Designing a minibinder against IMPL1

A leucine sits among glutamates and a lysine on one helix of the target, a hydrophobic spot in charged surroundings. That target is the chloroplastic phosphatase IMPL1 of Arabidopsis thaliana, and the binder is a helical protein of 97 residues. Every structure and outcome here comes from computation, and none from measurement.

Target sequence: VLSEVSDQTRYPRIGAKTTGTISPAHLLEVVELAAKTGAEVVMEAVNKPRNITYKGLSDLVTDTDKASEAAILEVVKKNFSDHLILGEEGGIIGDSSSDYLWCIDPLDGTTNFAHGYPSFAVSVGVLYRGNPAAASVVEFVGGPMCWNTRTFSATAGGGALCNGQKIHVSKTDAVERALLITGFGYEHDDAWSTNMELFKEFTDVSRGVRRLGAAAVDMCHVALGIAESYWEYRLKPWDMAAGVLIVEEAGGAVTRMDGGKFSVFDRSVLVSNGVLHPKLLERIAPATENLKSKGIDFSLWFKPEDYHTEL

Starting binder sequence: MTPEELQRQARELMERAYSLDRQGDYEEALELYIEAIELLLQALRLETDPHERRHIANRIDFHMQNAARLLEIIGDPETAKQLMDEAYQLIEEARKS

The predicted pose of the binder on its target:
């Protein structure tokens, strides 16, 4: 159909075209309940006394992550017993042929959580045939003596909300007036070095680049309109599945860092307020192409063989 | 009715409300969100298990966020606002248990 080509947005949408047999409203309610239930576990943990030993703090992080995950999965399985879960090894957990795959980060920003730095979250996304269908991120704000949360959510085609109120990306149209966000992994490889140079270059031409340490939170801040863009190499599906849908439903743009069509199973993401996306890609896409010439592939890295997709 | 049946009925109302909300039929959507909240409050009053009470409270909060958004769009219906204030108090009590 030729009209679809002429009517396409500048960047292809990445959300599901339908939520299948489960209504958008039903998926939204369950994804938000799952995220909030995991967040109750995390909230209990942030109010515990901090242990000054490394082992005690590491155990707190690990215990909280596991308890949050268990709480989230209980909600998902209670509501959708045959849905699939993407496991930490990249395989499928579940033995059905369901089209629904849950991508869960029960504690995004574990270093920030360990330090009590108020930038971490619970992130829950569900895919329908490989494309994000519904999402929720519960963000922790405030910090010690003042912890609070706010809840971001979206369904494909349904818009993005924060605490039930519609949100939209910013309208900033110049990089010079933009607040940008990125992240870095611990391995100092070519992707890391490339992003350090991008960080340096964008710091010189924007209002600043933040390195805050929680991918889902960073994307929610773009969706909320308080930052203009976020990018990062080497993320995993559970880092991105919820945040990318929330940005798209807030009117933003989502691509790979080479400018190609994004999939949750890719290893790079650029989200923005849309208006700035082409200008950001002028620097980011060539840098990413250079990485590809060195043999670093960013597409479909984590797609499971046993999960049906339209990708 | 049981808490589970009340919650199922609330979901049916919420699905209708969501459809109306997306169509721009905000007054009808708001009425259905309020009805869903009322059913969930009944479920909360009947439920005795602390974990289930917190889950129901979170569901009420979800619908209250939608209702609050619509309240801002269409004006300030006094009855709906009063119900939401009362529901918020009950939710906070349920979360303390």
């Amino acid at each position: 159909v030729l009209s679809e080509v002429s009517d396409q947005t500048r960047y292809p949408r990445i959300g599901a075209k339908t939520t299948g047999t489960i209504s958008p409203a039903h998926l939204l309610e369950v994804v938000e309940l799952a995220a909030k239930t995991g967040a109750e576990v995390v909230m209990e943990a942030v109010n515990k006394p901090r242990n000054i030993t490394y082992k005690g703090l590491s155990d707190l992080v690990t215990d909280t992550d596991k308890a949050s995950e268990a709480a989230i999965l209980e909600v998902v399985k209670k509501n959708f017993s045959d849905h699939l879960i993407l496991g930490e090894e990249g395989g499928i957990i579940g033995d059905s042929s369901s089209d629904y795959l849950w991508c869960i980060d029960p504690l995004d920003g574990t270093t920030n959580f360990a330090h009590g730095y108020p930038s971490f979250a619970v992130s829950v996304g569900v895919l329908y045939r490989g494309n994000p269908a519904a999402a929720s991120v519960v963000e922790f704000v405030g910090g010690p003596m003042c912890w609070n949360t706010r809840t971001f959510s979206a369904t494909a085609g349904g818009g993005a909300l924060c605490n039930g109120q519609k949100i939209h990306v910013s309208k900033t149209d110049a990089v010079e007036r933009a607040l940008l966000i990125t992240g870095f992994g611990y391995e100092h490889d070519d992707a890391w070095s490339t992003n350090m140079e991008l960080f340096k270059e964008f710091t010189d031409v924007s209002r600043g680049v933040r390195r805050l340490g929680a991918a889902a939170v960073d994307m929610c801040h773009v969706a909320l309109g308080i930052a203009e863009s976020y990018w990062e190499y080497r993320l995993k599906p559970w880092d991105m599945a919820a945040g990318v849908l929330i940005v798209e439903e807030a009117g933003g743009a989502v691509t790979r860092m080479d400018g190609g069509k994004f999939s949750v199973f890719d290893r790079s993401v650029l989200v923005s307020n849309g208006v700035l996306h082409p200008k950001l890609l002028e620097r980011i896409a060539p840098a990413t192409e250079n990485l590809k010439s060195k043999g670093i592939d960013f597409s479909l890295w984590f797609k499971p063989e046993d999960y049906h997709t339209e990708l | 009715m049981t808490p589970e049946e009340l919650q199922r009925q609330a979901r049916e109302l919420m699905e209708r409300a969501y459809s109306l909300d997306r169509q721009g039929d905000y007054e009808e959507a708001l009425e259905l969100y309020i009805e869903a909240i009322e059913l969930l409050l009944q479920a909360l009053r009947l439920e005795t298990d602390p974990h289930e009470r917190r889950h129901i409270a979170n569901r009420i909060d979800f619908h209250m966020q939608n209702a609050a958004r619509l309240l801002e769009i269409i004006g300030d219906p006094e009855t709906a606002k009063q119900l939401m204030d009362e529901a918020y108090q009950l939710i906070e009590e349920a979360r303390k248990s």

Each round mutates the parent, meaning the best design so far. The first parent is the starting binder, which cannot be placed on the target with confidence.

Problem 1. M14Q and S19E put an amide and an acid on the binder's first helix, where neither old residue has reliable contacts. Characterise their effect on binding.

Solution. Unfavourable: predicted binding suffers, and both mutations are dropped. The variant's placement is also uncertain, so contacts cannot explain the result.

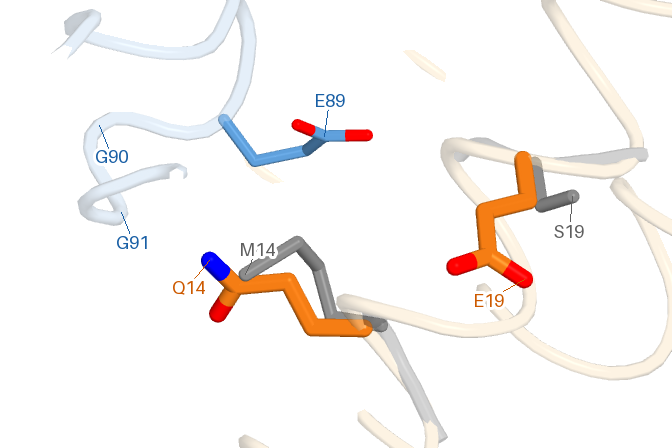
M14Q and S19E near target E89, G90 and G91, with the old binder laid onto the new pose, old side chains gray, new ones orange and target residues blue. The close-ups each come from a single predicted structure, whose polar contacts are dashed; only those that persist from model to model count as bonds in the text.

Problem 2. M14H and R69H put histidines on the binder's first and third helices, again with no dependable contacts to start from. Do they improve recognition of the target?

Solution. No, predicted recognition worsens, and the parent stays. There is still no trustworthy pose from which to infer a reason.

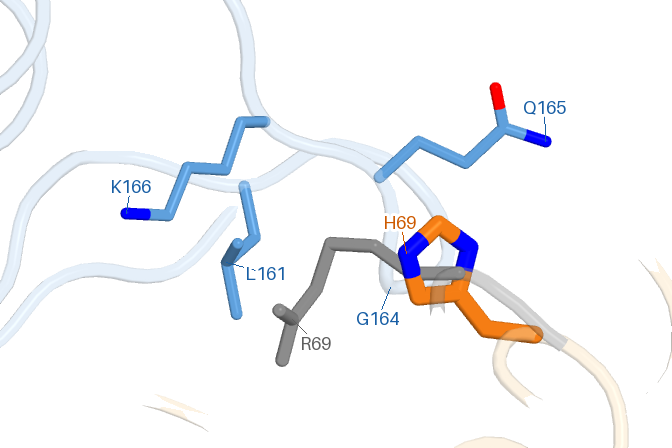
R69H with target L161, G164, Q165 and K166.

Problem 3. E15L and S19Y replace two polar residues of the binder's first helix, their partners unknown, with leucine and tyrosine. Which binds more tightly, variant or parent?

Solution. The parent is predicted to, and it is retained. This variant also lacks a convincing position on the target, and neither mutation can be blamed alone.

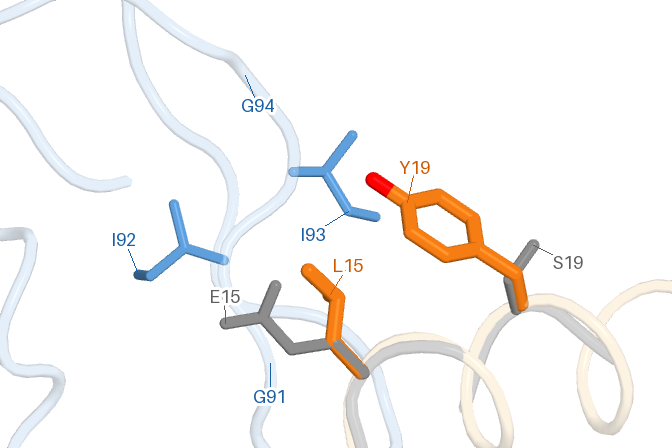
E15L and S19Y near target G91, I92, I93 and G94, with the old binder laid onto the new pose.

Problem 4. S19Y is now paired with N66R, on the binder's third helix. Neither old residue has an established partner. Characterise the effect on binding.

Solution. Favourable: predicted binding improves, and both mutations enter the parent. Binder R66 hydrogen bonds to the backbone of target G164, despite the nearby positive charge of target K166, while binder Y19 makes no consistent contact. Arginine's long reach may help anchor the binder to this loop, though the round does not separate the two mutations.

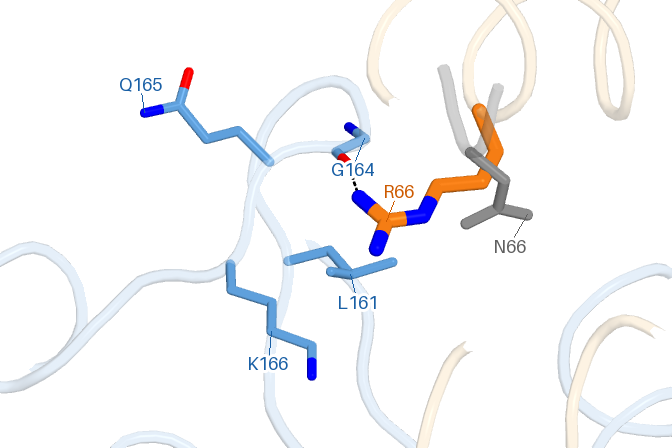
N66R with target L161, G164, Q165 and K166.

Problem 5. E52D shortens a third-helix acid that forms a salt bridge with target K78, and R66N removes the arginine bonded to target G164. Does the pair improve recognition?

Solution. No, predicted recognition worsens greatly, and the parent stands. The binder no longer has a reliable pose. Both shorter side chains may fall short of their partners, but their shares of the loss are unknown.

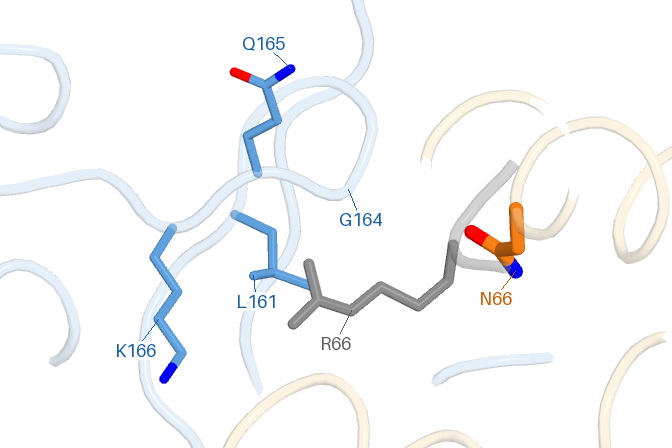
R66N with target L161, G164, Q165 and K166.

Problem 6. R59Y replaces a third-helix arginine that lies against target E29 and forms a salt bridge with it. Which binds more tightly, variant or parent?

Solution. The parent, by a wide predicted margin, so R59 stays. The variant cannot be confidently placed. A rigid, neutral ring probably suits this acidic spot less well than a flexible, positive side chain.

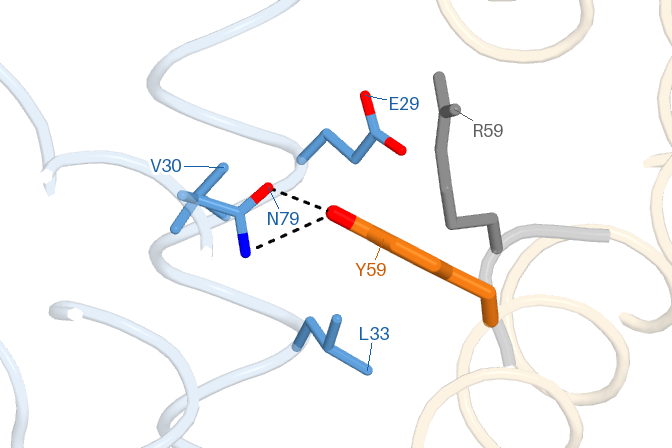
R59Y with target E29, V30, L33 and N79.

Problem 7. F62I exchanges a ring for a smaller, branched side chain on the binder's third helix. The phenylalanine rests on target L28, E29 and E32. Characterise the effect on binding.

Solution. Strongly favourable: predicted binding improves greatly, and F62I is carried forward. The isoleucine lies against target E32, L33 and K36, about a turn further along the same helix. Its compact shape likely fits better against the leucine and the hydrocarbon stems of the charged neighbours.

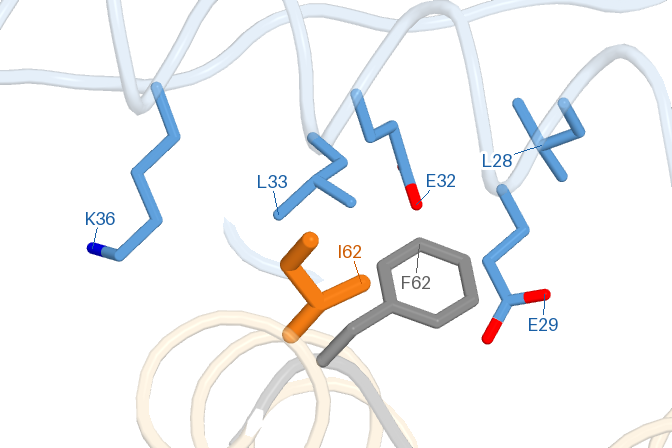
F62I with target L28, E29, E32, L33 and K36.

Problem 8. H55W enlarges a third-helix residue that only grazes target L33, T37, E74 and V75. Does it improve recognition?

Solution. No; predicted recognition is essentially unaffected, and the parent is kept. The tryptophan settles against target L33, E74, V75 and K78, and binder R54 gains a salt bridge with target E44. Extra contact here is apparently not enough by itself.

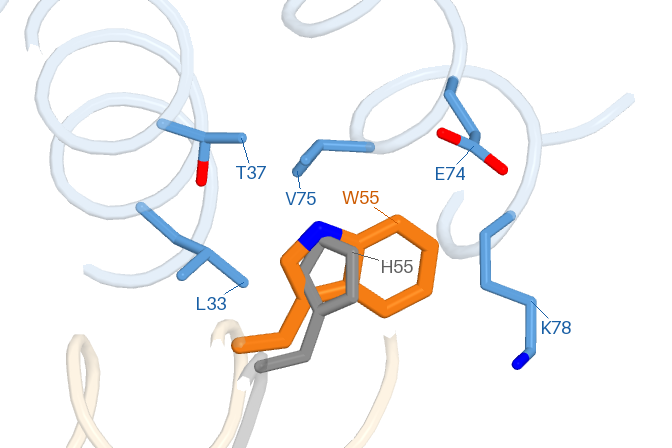
H55W with target L33, T37, E74, V75 and K78.

Problem 9. R11T shortens a first-helix residue that leans on target H26 and forms a salt bridge with target E29. Which binds more tightly, variant or parent?

Solution. Neither; they look equivalent in the prediction, and R11 stays. The threonine has no lasting contact with the target, while binder R66 gains packing against target L161. The lost bridge may be dispensable because binder R59 also pairs with target E29.

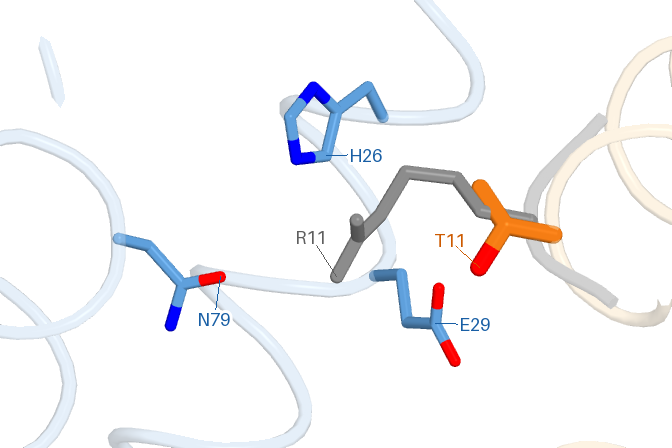
R11T with target H26, E29 and N79.

Problem 10. H55V puts a small hydrophobic residue in place of the histidine that brushes target L33, T37, E74 and V75. Characterise its effect on binding.

Solution. Neutral: predicted binding is about the same, and the parent is unchanged. The valine touches target L33, and binder R66 again meets target L161. Taken with the tryptophan result, this suggests that size matters little at binder position 55.

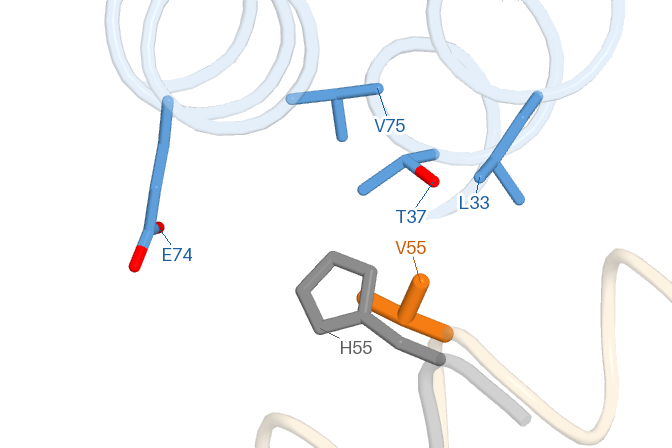
H55V with target L33, T37, E74 and V75.

Problem 11. I62D substitutes an acid for the isoleucine nestled against target E32, L33 and K36. Does it improve recognition?

Solution. No, predicted recognition worsens sharply, and I62 is retained. No dependable pose remains. Aspartate probably gives up hydrophobic packing while bringing a negative charge close to target E29 and E32. Since phenylalanine also trails isoleucine, both shape and chemistry seem to matter.

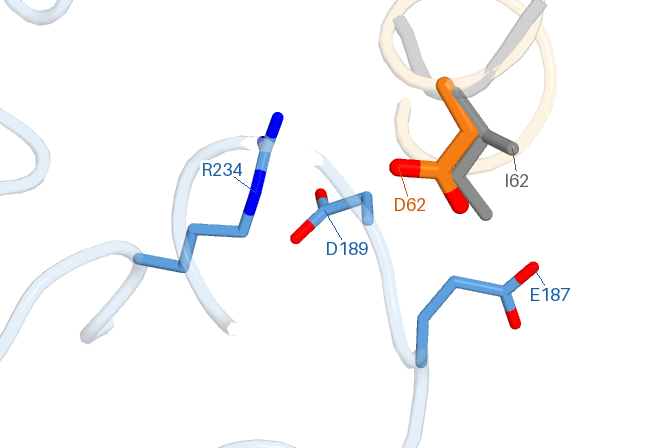
I62D near target E187, D189 and R234, with the old binder laid onto the new pose.

Problem 12. H55Y puts a hydroxyl-tipped ring where histidine makes light contact with target L33, T37, E74 and V75. Which binds more tightly, variant or parent?

Solution. The variant, by a slight predicted margin, and it becomes the parent. The tyrosine packs against target L33 and K78 and hydrogen bonds to target N79, which also gains a hydrogen bond from binder R11. Tryptophan and valine add packing without benefit, so these polar contacts may account for the small edge.

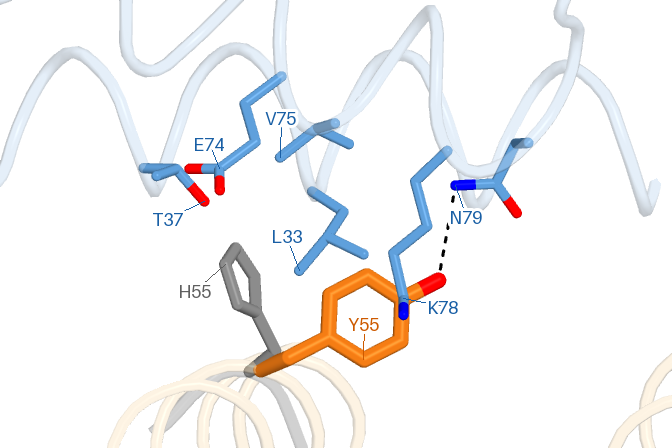
H55Y with target L33, T37, E74, V75, K78 and N79.

Problem 13. R59K keeps the positive charge of an arginine that now forms a salt bridge with target E29 and rests on target L33. Characterise the effect on binding.

Solution. Neutral: predicted binding hardly changes, so the parent stays. The lysine lies against target E29. Binder R11 loses its bonds to target H26, E29 and N79, while binder E15, R66 and R69 gain contacts with target S23, L161 and Q165, respectively. These shifts may cancel, and the contrast with tyrosine suggests that either flexible, positive residue will serve.

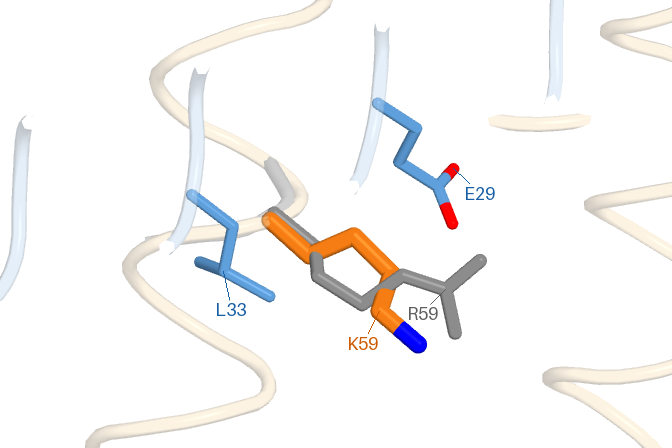
R59K with target E29 and L33.

Problem 14. R22L replaces a first-helix arginine that hydrogen bonds to the backbone of target G158. Does it improve recognition?

Solution. No; predicted recognition is much the same, and R22 is kept. The leucine packs against target G158 instead. Binder R66 adds packing with target L161 and K166, and binder R69 hydrogen bonds to target Q165. Meanwhile, binder R11 loses its hydrogen bonds to target H26 and N79, and binder N58 its packing with target K36. Gains and losses plausibly balance.

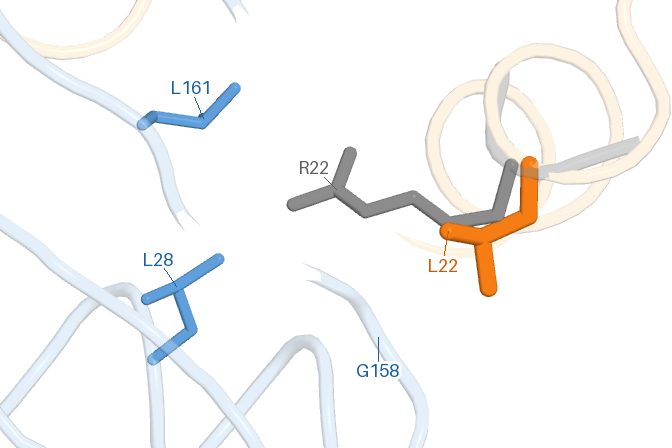
R22L with target L28, G158 and L161.

The best design overall is the variant from round 12, carrying S19Y, H55Y, F62I and N66R. It is predicted to bind far better than the start, with a confidently modelled interface.

Final binder sequence: MTPEELQRQARELMERAYYLDRQGDYEEALELYIEAIELLLQALRLETDPHERRYIANRIDIHMQRAARLLEIIGDPETAKQLMDEAYQLIEEARKS

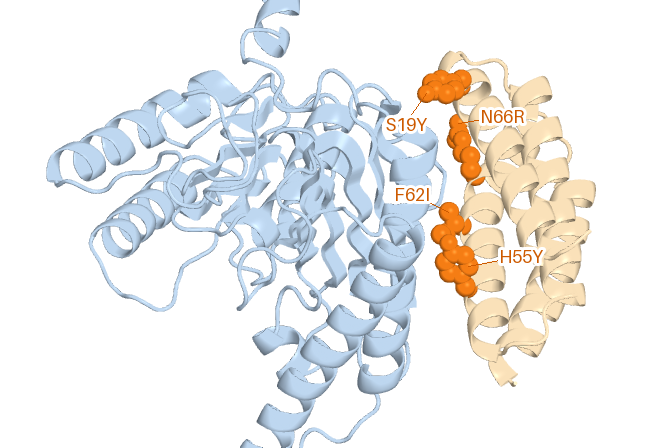
The whole final complex, with the target pale blue, the binder pale orange and side chains that differ from the start as orange spheres.

The predictions favour a binder whose third helix carries the interface. They call for a compact hydrophobic residue at binder position 62, against target E32 and L33, and arginine or lysine at 59, beside target E29. Binder E52 and R66, reaching target K78 and G164, look worth keeping, although neither is tested alone. Binder position 55 is tolerant, with a slight preference for a tyrosine that reaches target N79. The first helix adds contacts, but its arginines at 11 and 22 each appear replaceable.

The changes to avoid, on these predictions, are aspartate or phenylalanine at binder position 62, tyrosine at 59, and shortening the side chains at 52 and 66 together.